A minibinder for a Tc1-like transposase DDE domain

The target is a Tc1-like transposase DDE domain-containing protein from Cyanobacteriota, possibly just one domain of it. The site spans several strands and the helices and loops around them, which the 63-residue binder meets with three strands and two helices.

Target sequence: MDECHLMSADLEGYVWGTRGQRVEVPIVNERDRQTYYGALDLLSKRVLFGAYGAGNTANTIAYLRYLQVQFPQQRLLLLWDGASYHRAHEIRDFLARTNDGLPASQWPIHCIQFAPNDPTQNPIEDVWLQAKNSVRRLAGLKPSFKGVKFLFEQFLSLEVFDFPKMHMYGSFSQII

Starting binder: EPEWRILLAVGKAEMPGPPDPVRPINGVDPEQVRRAREFIEALKRMSPEEIVRAIDEGAEAAS

The predicted pose of the binder on its target:
């Protein structure tokens, strides 16, 4: 997965010199990745998302704060998987500070974990796949890396994400 | 307005290439949806060269 890279990065590959000499070229980090965080809104079936420099706990917290700003009069019920960055000490500390010892019925951010051993239940992966497939329909035009990311963001914004598996999550409103 | 906003499946994705500065985008915002739809619909009326230019120009404006 991380070993695959775009063909446009081939311009920055290694080049061997004559007679066994190694010729160093400017190394483009082939492992460079644009990270996106996203959350599927059950009500609108649309995605709040963002481009971030990396997948890490600081950016996860920044994204959660962004979600709070978008819904300032509401409490957030977040359904997520058990990915290790969700279980990081810093994330748990952030949630504990945000919820400030309140009873669960008053938590500004209430996280509920999906079934621990079934990541295929996570509809966010279907969101990413649908938008990536839309981008692929234009890939033959060979847009720049920035262009590919821009297209991805346009499709994430305009598309509706309504998957059959989402219907089971409607019952979580009864927990509140 | 409901008391809760239910957000399914906070998660992340990766795309190859150099990362951009932080750029959050609210896809629930009707104006954001309208702009994205208008952009994609406009591409259907363009030549291949015009499409690539429009995409790259849009990416520069978004940066």
């Amino acid at each position: 997965m991380d070993e695959c890279h775009l063909m446009s990065a081939d311009l920055e590959g290694y080049v061997w010199g004559t007679r066994g000499q190694r010729v160093e070229v400017p190394i483009v980090n082939e492992r460079d990745r644009q990270t996106y965080y996203g959350a599927l809104d059950l009500l609108s079936k649309r995605v709040l998302f963002g481009a971030y420099g990396a997948g890490n706990t600081a950016n996860t917290i920044a994204y959660l704060r962004y979600l709070q700003v978008q819904f300032p009069q509401q409490r957030l019920l977040l359904l997520w998987d058990g990915a290790s960055y969700h279980r990081a000490h810093e994330i748990r500390d952030f949630l504990a500070r945000t919820n400030d010892g309140l009873p669960a019925s008053q938590w500004p951010i209430h996280c509920i974990q999906f079934a621990p051993n079934d990541p295929t239940q996570n509809p966010i992966e279907d969101v990413w796949l649908q938008a990536k497939n839309s981008v692929r329909r234009l890939a033959g035009l060979k847009p720049s890396f920035k262009g590919v990311k821009f297209l991805f963001e346009q499709f994430l914004s305009l598309e509706v994400f309504d998957f059959p598996k989402m219907h089971m999550y409607g019952s979580f409103s009864q927990i509140i | 307005e409901p008391e809760w906003r239910i957000l399914l499946a906070v998660g992340k994705a990766e795309m190859p290439g150099p990362p951009d500065p932080v750029r959050p985008i609210n896809g629930v915002d009707p104006e954001q949806v309208r702009r994205a739809r208008e952009f994609i619909e406009a591409l259907k009326r363009m030549s291949p060269e015009e499409i690539v230019r429009a995409i790259d120009e849009g990416a520069e404006a978004a940066s």

All structures here are predicted, and every binding outcome is computed from them rather than measured. Each mutant is made from the parent, meaning the best design so far. Edited residues belong to the binder, and the partners they touch belong to the target.

1. E1L, I40R and E60Q change Ile40, which rests against target Gln154, Phe155 and Leu158, and two glutamates that only graze the target. This mutant should bind far less tightly than the parent, by prediction. Arg40 pairs with target Glu159 and keeps Leu158 but leaves the other two. A salt bridge is probably poor compensation for that packing.

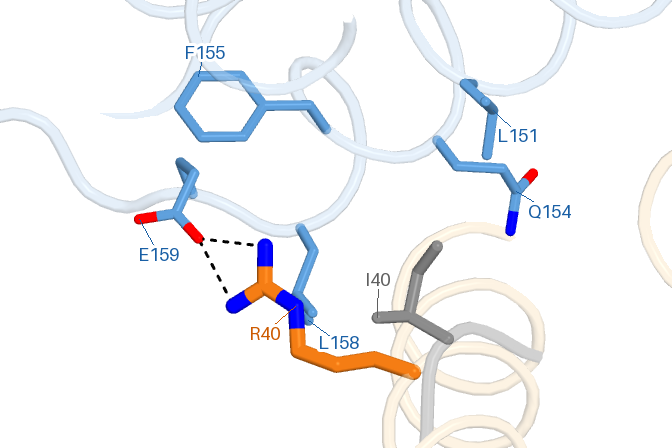
I40R near target Gln154, Phe155, Leu158 and Glu159, with the old side chain gray, the new one orange and target residues blue. These views use one predicted model apiece and draw its polar contacts as dashes; the discussion ignores those that don't recur across predictions.

2. R5E, I6F and I55V replace Arg5, paired with target Asp41; Ile6, against Leu42 and Leu77; and Ile55, against Gly147 and Leu151. The computed call: binding is sharply down. Val55 keeps its partners, but Glu5 disengages and binder Leu7 takes over the backbone bond to target Leu42. The first strand seems to slip, perhaps repelled by target Asp41.

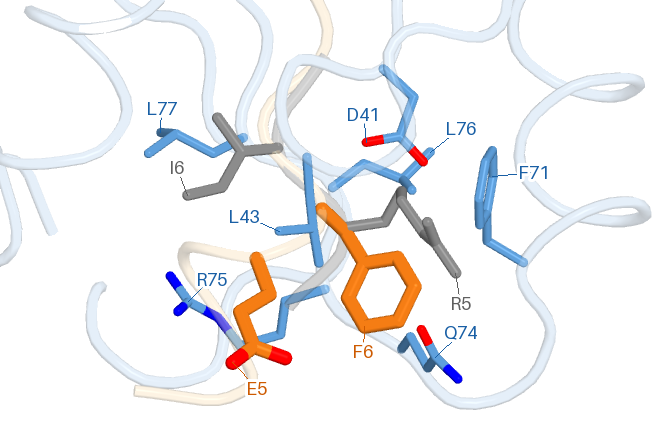
R5E and I6F with target Asp41, Phe71, Gln74 and Leu77.

3. A13I, V22L and A59M enlarge residues touching target Trp128, Tyr52 and Phe150, respectively. Binding drops, per the model. Ile13 adds target Tyr36, Lys132 and Phe152, while binder Lys12 loses its backbone hydrogen bond to Trp128. The extra bulk may disturb how the second strand sits.

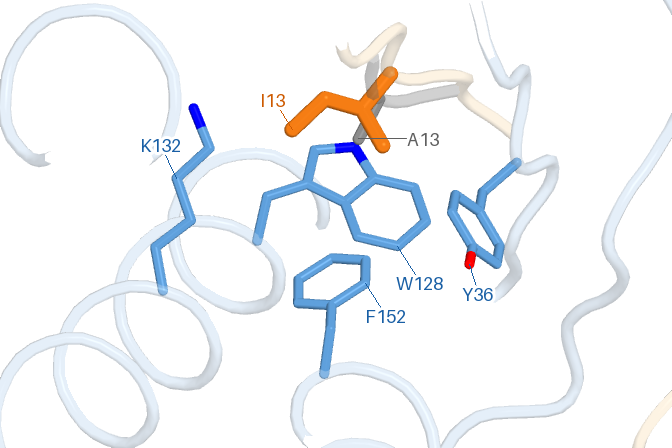
A13I with target Tyr36, Trp128, Lys132 and Phe152.

4. D20A, R23D and L43G replace the salt-bridge partners of target Lys149 and Glu153, plus a leucine that brushes Leu138 and Leu151. Together they are predicted to be a strongly affinity-reducing change. The binder cannot be placed reliably, so new contacts are unknown. Lost charge pairing and a helix loosened by glycine are both plausible causes.

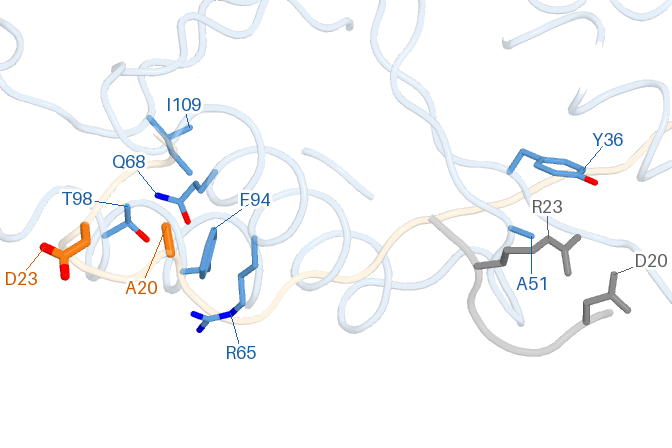
D20A and R23D laid onto the parent's pose, with target Tyr36, Ala51 and Arg65.

5. P24W, Q32Y and S63Y put aromatics at positions touching target Tyr66, Ser157 and Lys146, respectively. When they enter the parent, modelled binding is weakened. Trp24 adds target Tyr52 and both new tyrosines find hydrogen bonds, but binder Asn26 loses its backbone bond to Tyr66. Proline may shape the third strand better.

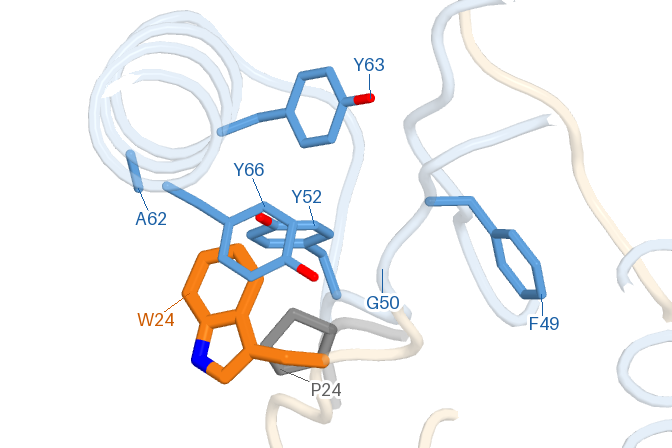
P24W with target Phe49, Tyr52 and Tyr66.

6. V10H, K12V and G17R alter Val10, against target Tyr63, Leu78 and Trp80; Lys12, against Thr35 and Tyr37; and Gly17, backbone-bonded to Asp32 and Arg33. The model expects binding to fall steeply. His10 moves to target Asp81 and Ile124, Val12 lets go, and Arg17 meets Arg31. Binder Gly11 also unpairs from target Gly38, suggesting that the second strand is displaced.

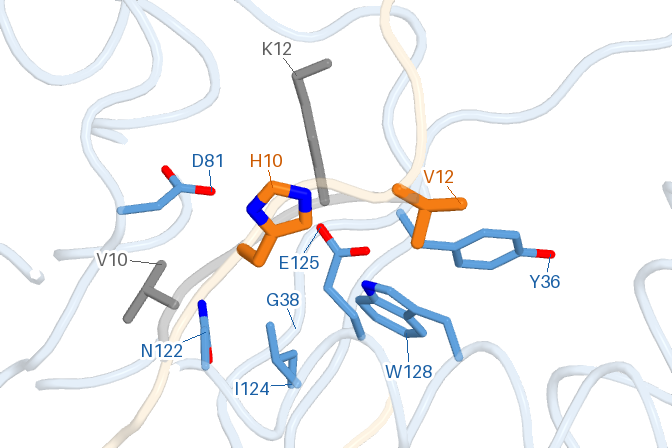
V10H and K12V with target Gly38, Asp81, Ile124 and Trp128.

7. N26L, A36Q and G58I change Asn26, hydrogen-bonded to target Tyr66 and Gln70; Ala36, against Gln154 and Leu158; and Gly58, close to Phe150. According to the model, the mutant should bind much less tightly than the parent. Leu26 takes the backbone bond to target Phe49 away from binder Ile25, while the other two stay with their neighbors. The likely cost is a shifted third strand.

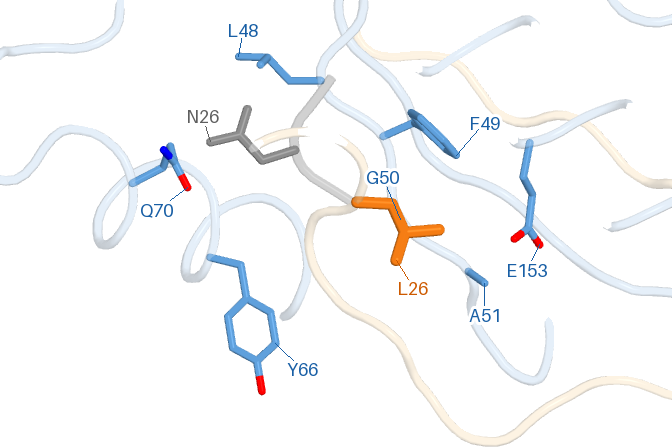
N26L with target Leu48, Phe49, Tyr66 and Gln70.

8. E1K, P24D and L43Q replace Pro24, against target Tyr66, and two residues in light contact, Glu1 by Gln74 and Leu43 by Leu138 and Leu151. The predicted call: binding is far down. No dependable bound arrangement emerges. Aspartate may suit the aromatic surface poorly, or binder Leu43 may be needed for the binder's own fold.

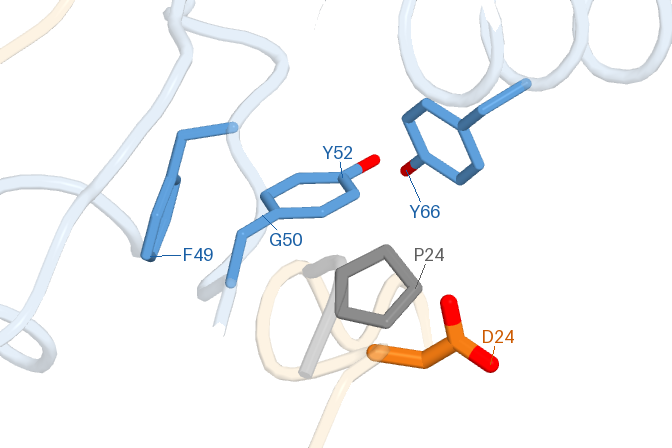
P24D with target Phe49, Tyr52 and Tyr66.

9. V10P, K12E and V28L change Val10, against target Tyr63, Leu78 and Trp80; Lys12, against Thr35 and Tyr37; and Val28, against Asp41 and Leu48. Binding rises, per the model, and this mutant becomes the parent. Pro10 stays on target Trp80, Glu12 stays on Tyr37, and Leu28 additionally reaches Arg46 and Phe71. Fuller packing and a stiffer loop may both help, though no edit is tested alone.

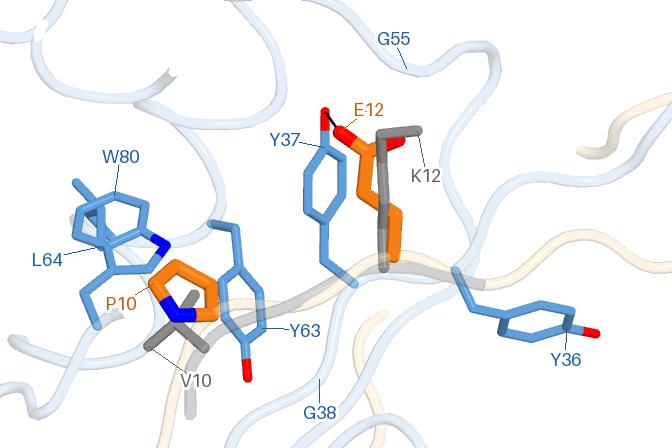
V10P and K12E with target Tyr37, Tyr63, Leu64 and Trp80.

10. E3S, G11D and E60Q alter glutamates paired with target Arg75 and Lys146, and a glycine backbone-bonded to Gly38. The set is computed to be an affinity-reducing change. Both salt bridges go, and Asp11 keeps its backbone bond but sits near target Glu125. Poorer charge matching is the likely reason.

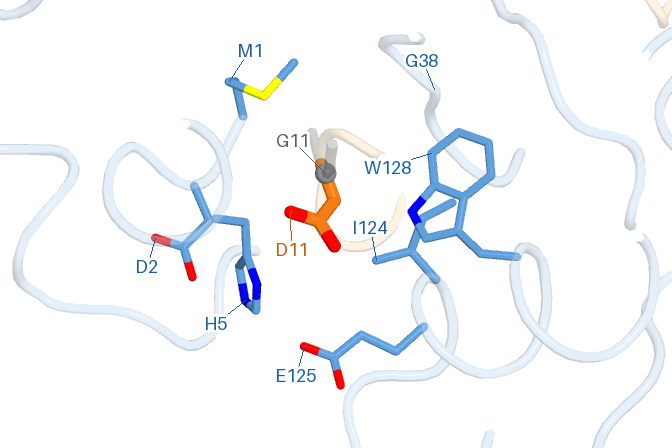
G11D with target Gly38, Ile124 and Glu125.

11. A9L, A13T and I55Y enlarge Ala9, backbone-bonded to target Leu79; Ala13, against Trp128; and Ile55, against Gly147 and Leu151. When these are introduced, predicted binding is greatly weakened. The complex is too uncertain for its contacts to be read. Crowding where the two backbones run close together is one possibility.

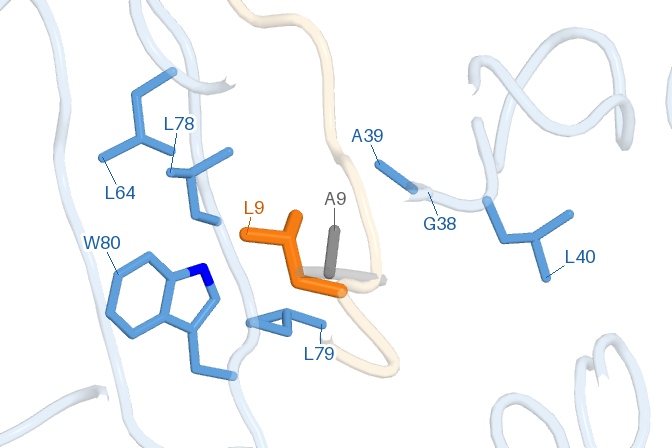
A9L with target Ala39, Leu78, Leu79 and Trp80.

12. A13V, G17W and P18F add bulk at residues whose backbones bond to target Tyr36, to Asp32 and Arg33, and to Lys149, respectively. The model expects binding to fall a long way. Val13 gains neighbors, including target Phe152, but Trp17 loses the Asp32 bond and Phe18 only skims the surface. The loop probably depends on the shapes that glycine and proline favor.

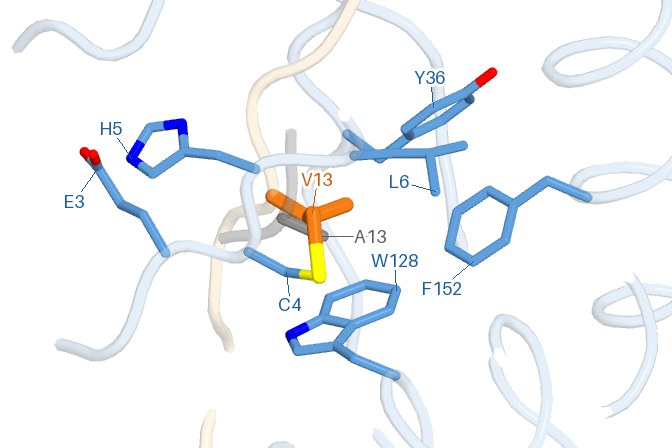
A13V with target Cys4, Tyr36, Trp128 and Phe152.

13. P16E, V33Y and G58Y replace Pro16, against target Phe145; Val33, against Arg46; and Gly58, near Phe150. By prediction, this mutant should bind far more weakly than the parent. Glu16 turns to pair with target Arg31, Tyr33 moves to Leu158, and Tyr58 lies on Phe150. Losing the original packing may matter, but the contacts do not clearly explain so large a drop.

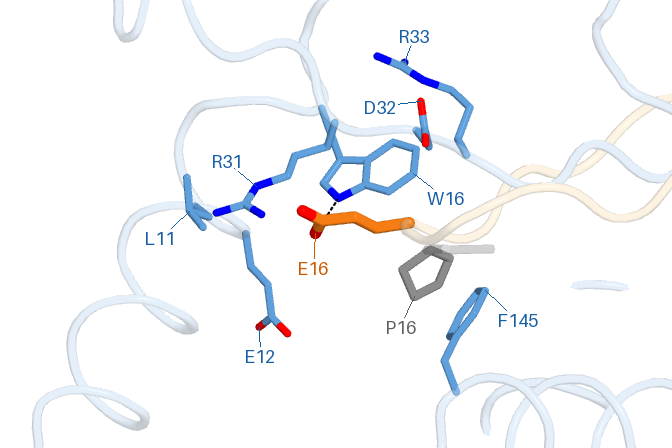
P16E with target Leu11, Arg31 and Phe145.

14. L8V, L28V and D56M change Leu8, among target Leu40, Leu42, Leu79, Met166 and Tyr169; Leu28, against Leu48 and Phe71; and Asp56, hydrogen-bonded to Ser144. The model's call: binding is heavily down. It finds no trustworthy placement for the binder. Valine may underfill the pocket at position 8, although the reversion at 28 and the lost polar group at 56 could contribute.

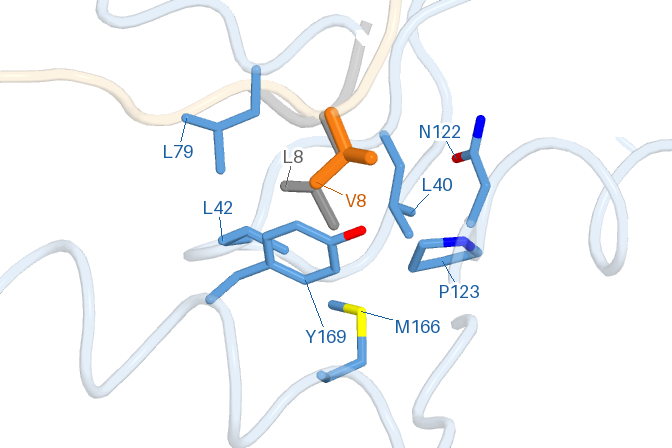
L8V with target Leu40, Leu42, Leu79 and Tyr169.

15. P10F, M15G and G27S alter Pro10, against target Trp80; Met15, against Tyr36, Lys132 and Phe152; and Gly27, backbone-bonded to Val47. Binding drops sharply, per the model. Phe10 relocates to target Ile124 and Trp128, Gly15 nearly loses contact, and Ser27 bonds to Val47 differently. The second strand appears to lose an anchor near each end.

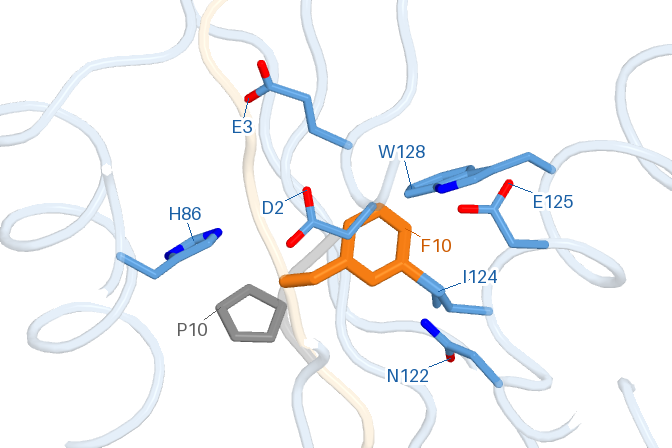
P10F with target Ile124, Glu125 and Trp128.

16. A9K, A13V and I55V change the alanines backbone-bonded to target Leu79 and Tyr36, and the isoleucine against Gly147 and Leu151. In the modelled complex, this is an affinity-reducing change. Those contacts persist, but Lys9 now lies against target Leu78 and Trp80, and binder Pro10 leaves Trp80. The long lysine may push the proline aside.

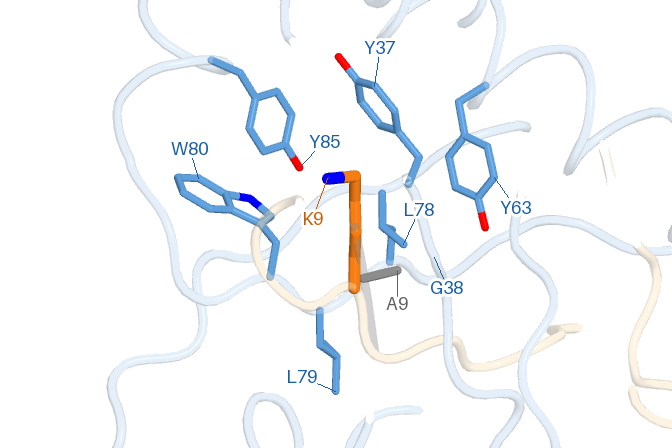
A9K with target Leu78, Leu79 and Trp80.

17. L8F, D20E and E14D replace Leu8, in the pocket lined by target Leu40, Leu42 and Leu79; Asp20, paired with Lys149; and Glu14, against Arg33. When they are introduced, predicted binding is improved, and this mutant becomes the parent. Phe8 keeps the pocket contacts and adds target Phe114 and Pro123. Glu20 retains the salt bridge and reaches Lys146, while Asp14 leaves Arg33. Better pocket filling is a reasonable inference, but the credit belongs to the set.

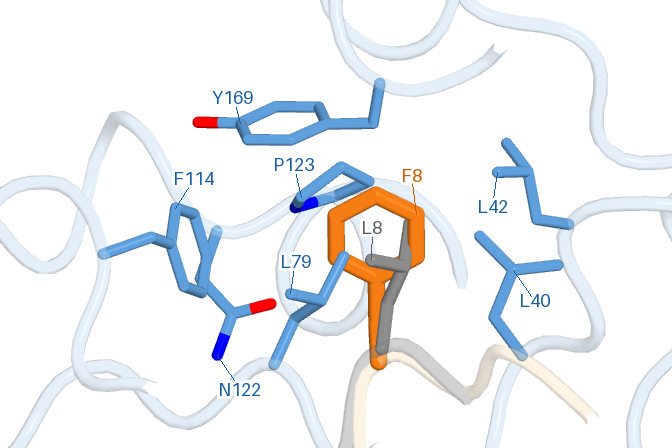
L8F with target Leu40, Leu79, Phe114, Pro123 and Tyr169.

18. R5Y, D14A and M15A replace Arg5, paired with target Asp41; Asp14, whose backbone bonds to Lys132; and Met15, against Tyr36, Lys132 and Phe152. The model expects binding to fall greatly. The binder docks differently, with Tyr5 hydrogen-bonded to target Glu125 and neither alanine holding a partner. Removing anchors from two strands at once probably undoes the original fit.

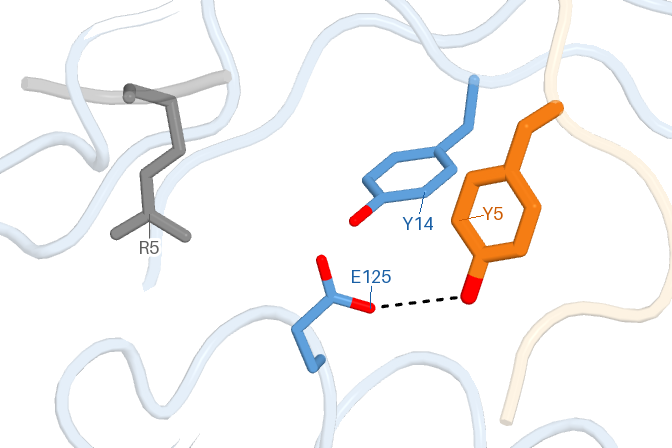
R5Y with target Tyr14 and Glu125, the parent laid onto the mutant's pose.

19. A13S, D14E and I51Y change residues touching target Trp128, Lys132 and Leu141, respectively. Binding declines, per the model. Ser13 hydrogen-bonds to target Lys132, Glu14 regains Arg33, and Tyr51 trades Leu141 for a bond to the Leu138 backbone. The new polar bonds may not repay the cost of shedding water and losing hydrophobic contact.

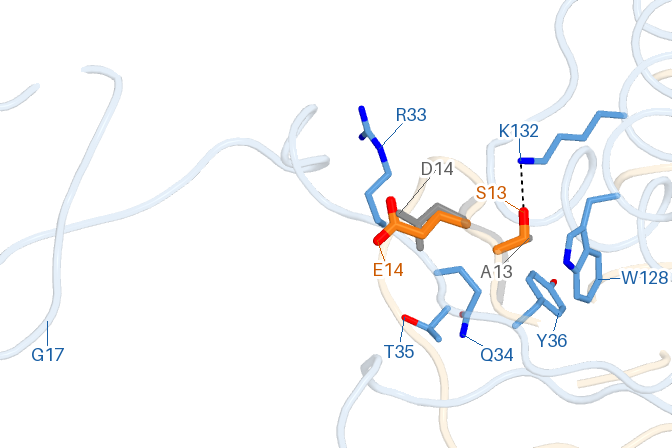
A13S and D14E with target Arg33, Tyr36, Trp128 and Lys132.

The best design overall is mutant 17, which carries V10P, K12E and V28L together with L8F, E14D and D20E. It is predicted to bind far better than the starting binder, and its interface is modelled with confidence.

Final binder: EPEWRILFAPGEADMPGPPEPVRPINGLDPEQVRRAREFIEALKRMSPEEIVRAIDEGAEAAS

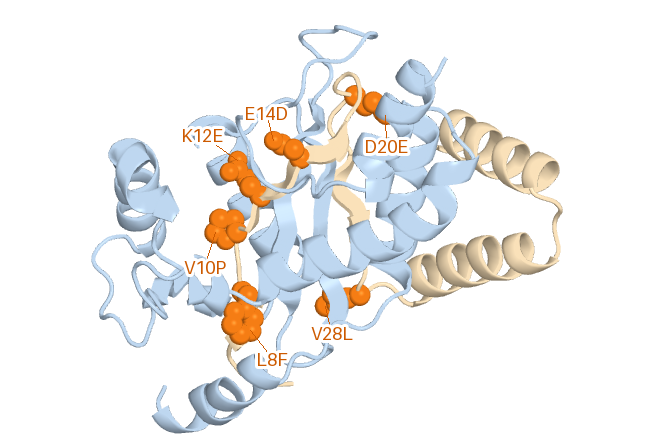
The whole final complex, with the target pale blue, the binder pale orange and side chains that differ from the start as orange spheres.

The predictions favor a binder whose three strands keep their backbone pairing with the target, held by hydrophobic side chains of the right size. On the binder, that means a large nonpolar residue such as Phe8 in the leucine-lined pocket, a compact Pro10 on target Trp80, Met15 against target Tyr36 and Phe152, and Leu28 reaching target Phe71. Binder Ile40, Ile51 and Ile55 supply aliphatic packing against the target's helices.

They also favor matched charges: binder Arg5 and Arg23 opposite target Asp41 and Glu153, and binder Glu3, Glu12, Glu20 and Glu60 opposite target Arg75, Arg87, Lys149 and Lys146. Binder Ala9, Gly11, Ala13 and Gly17 appear best left small, and Pro16, Pro18, Pro24, Asn26 and Leu43 best retained. Because the edits come in groups, each of these preferences is an inference. The predictions disfavor bulk that shifts a strand, acids beside target acids, and polar replacements for hydrophobic anchors, even when such edits add new contacts.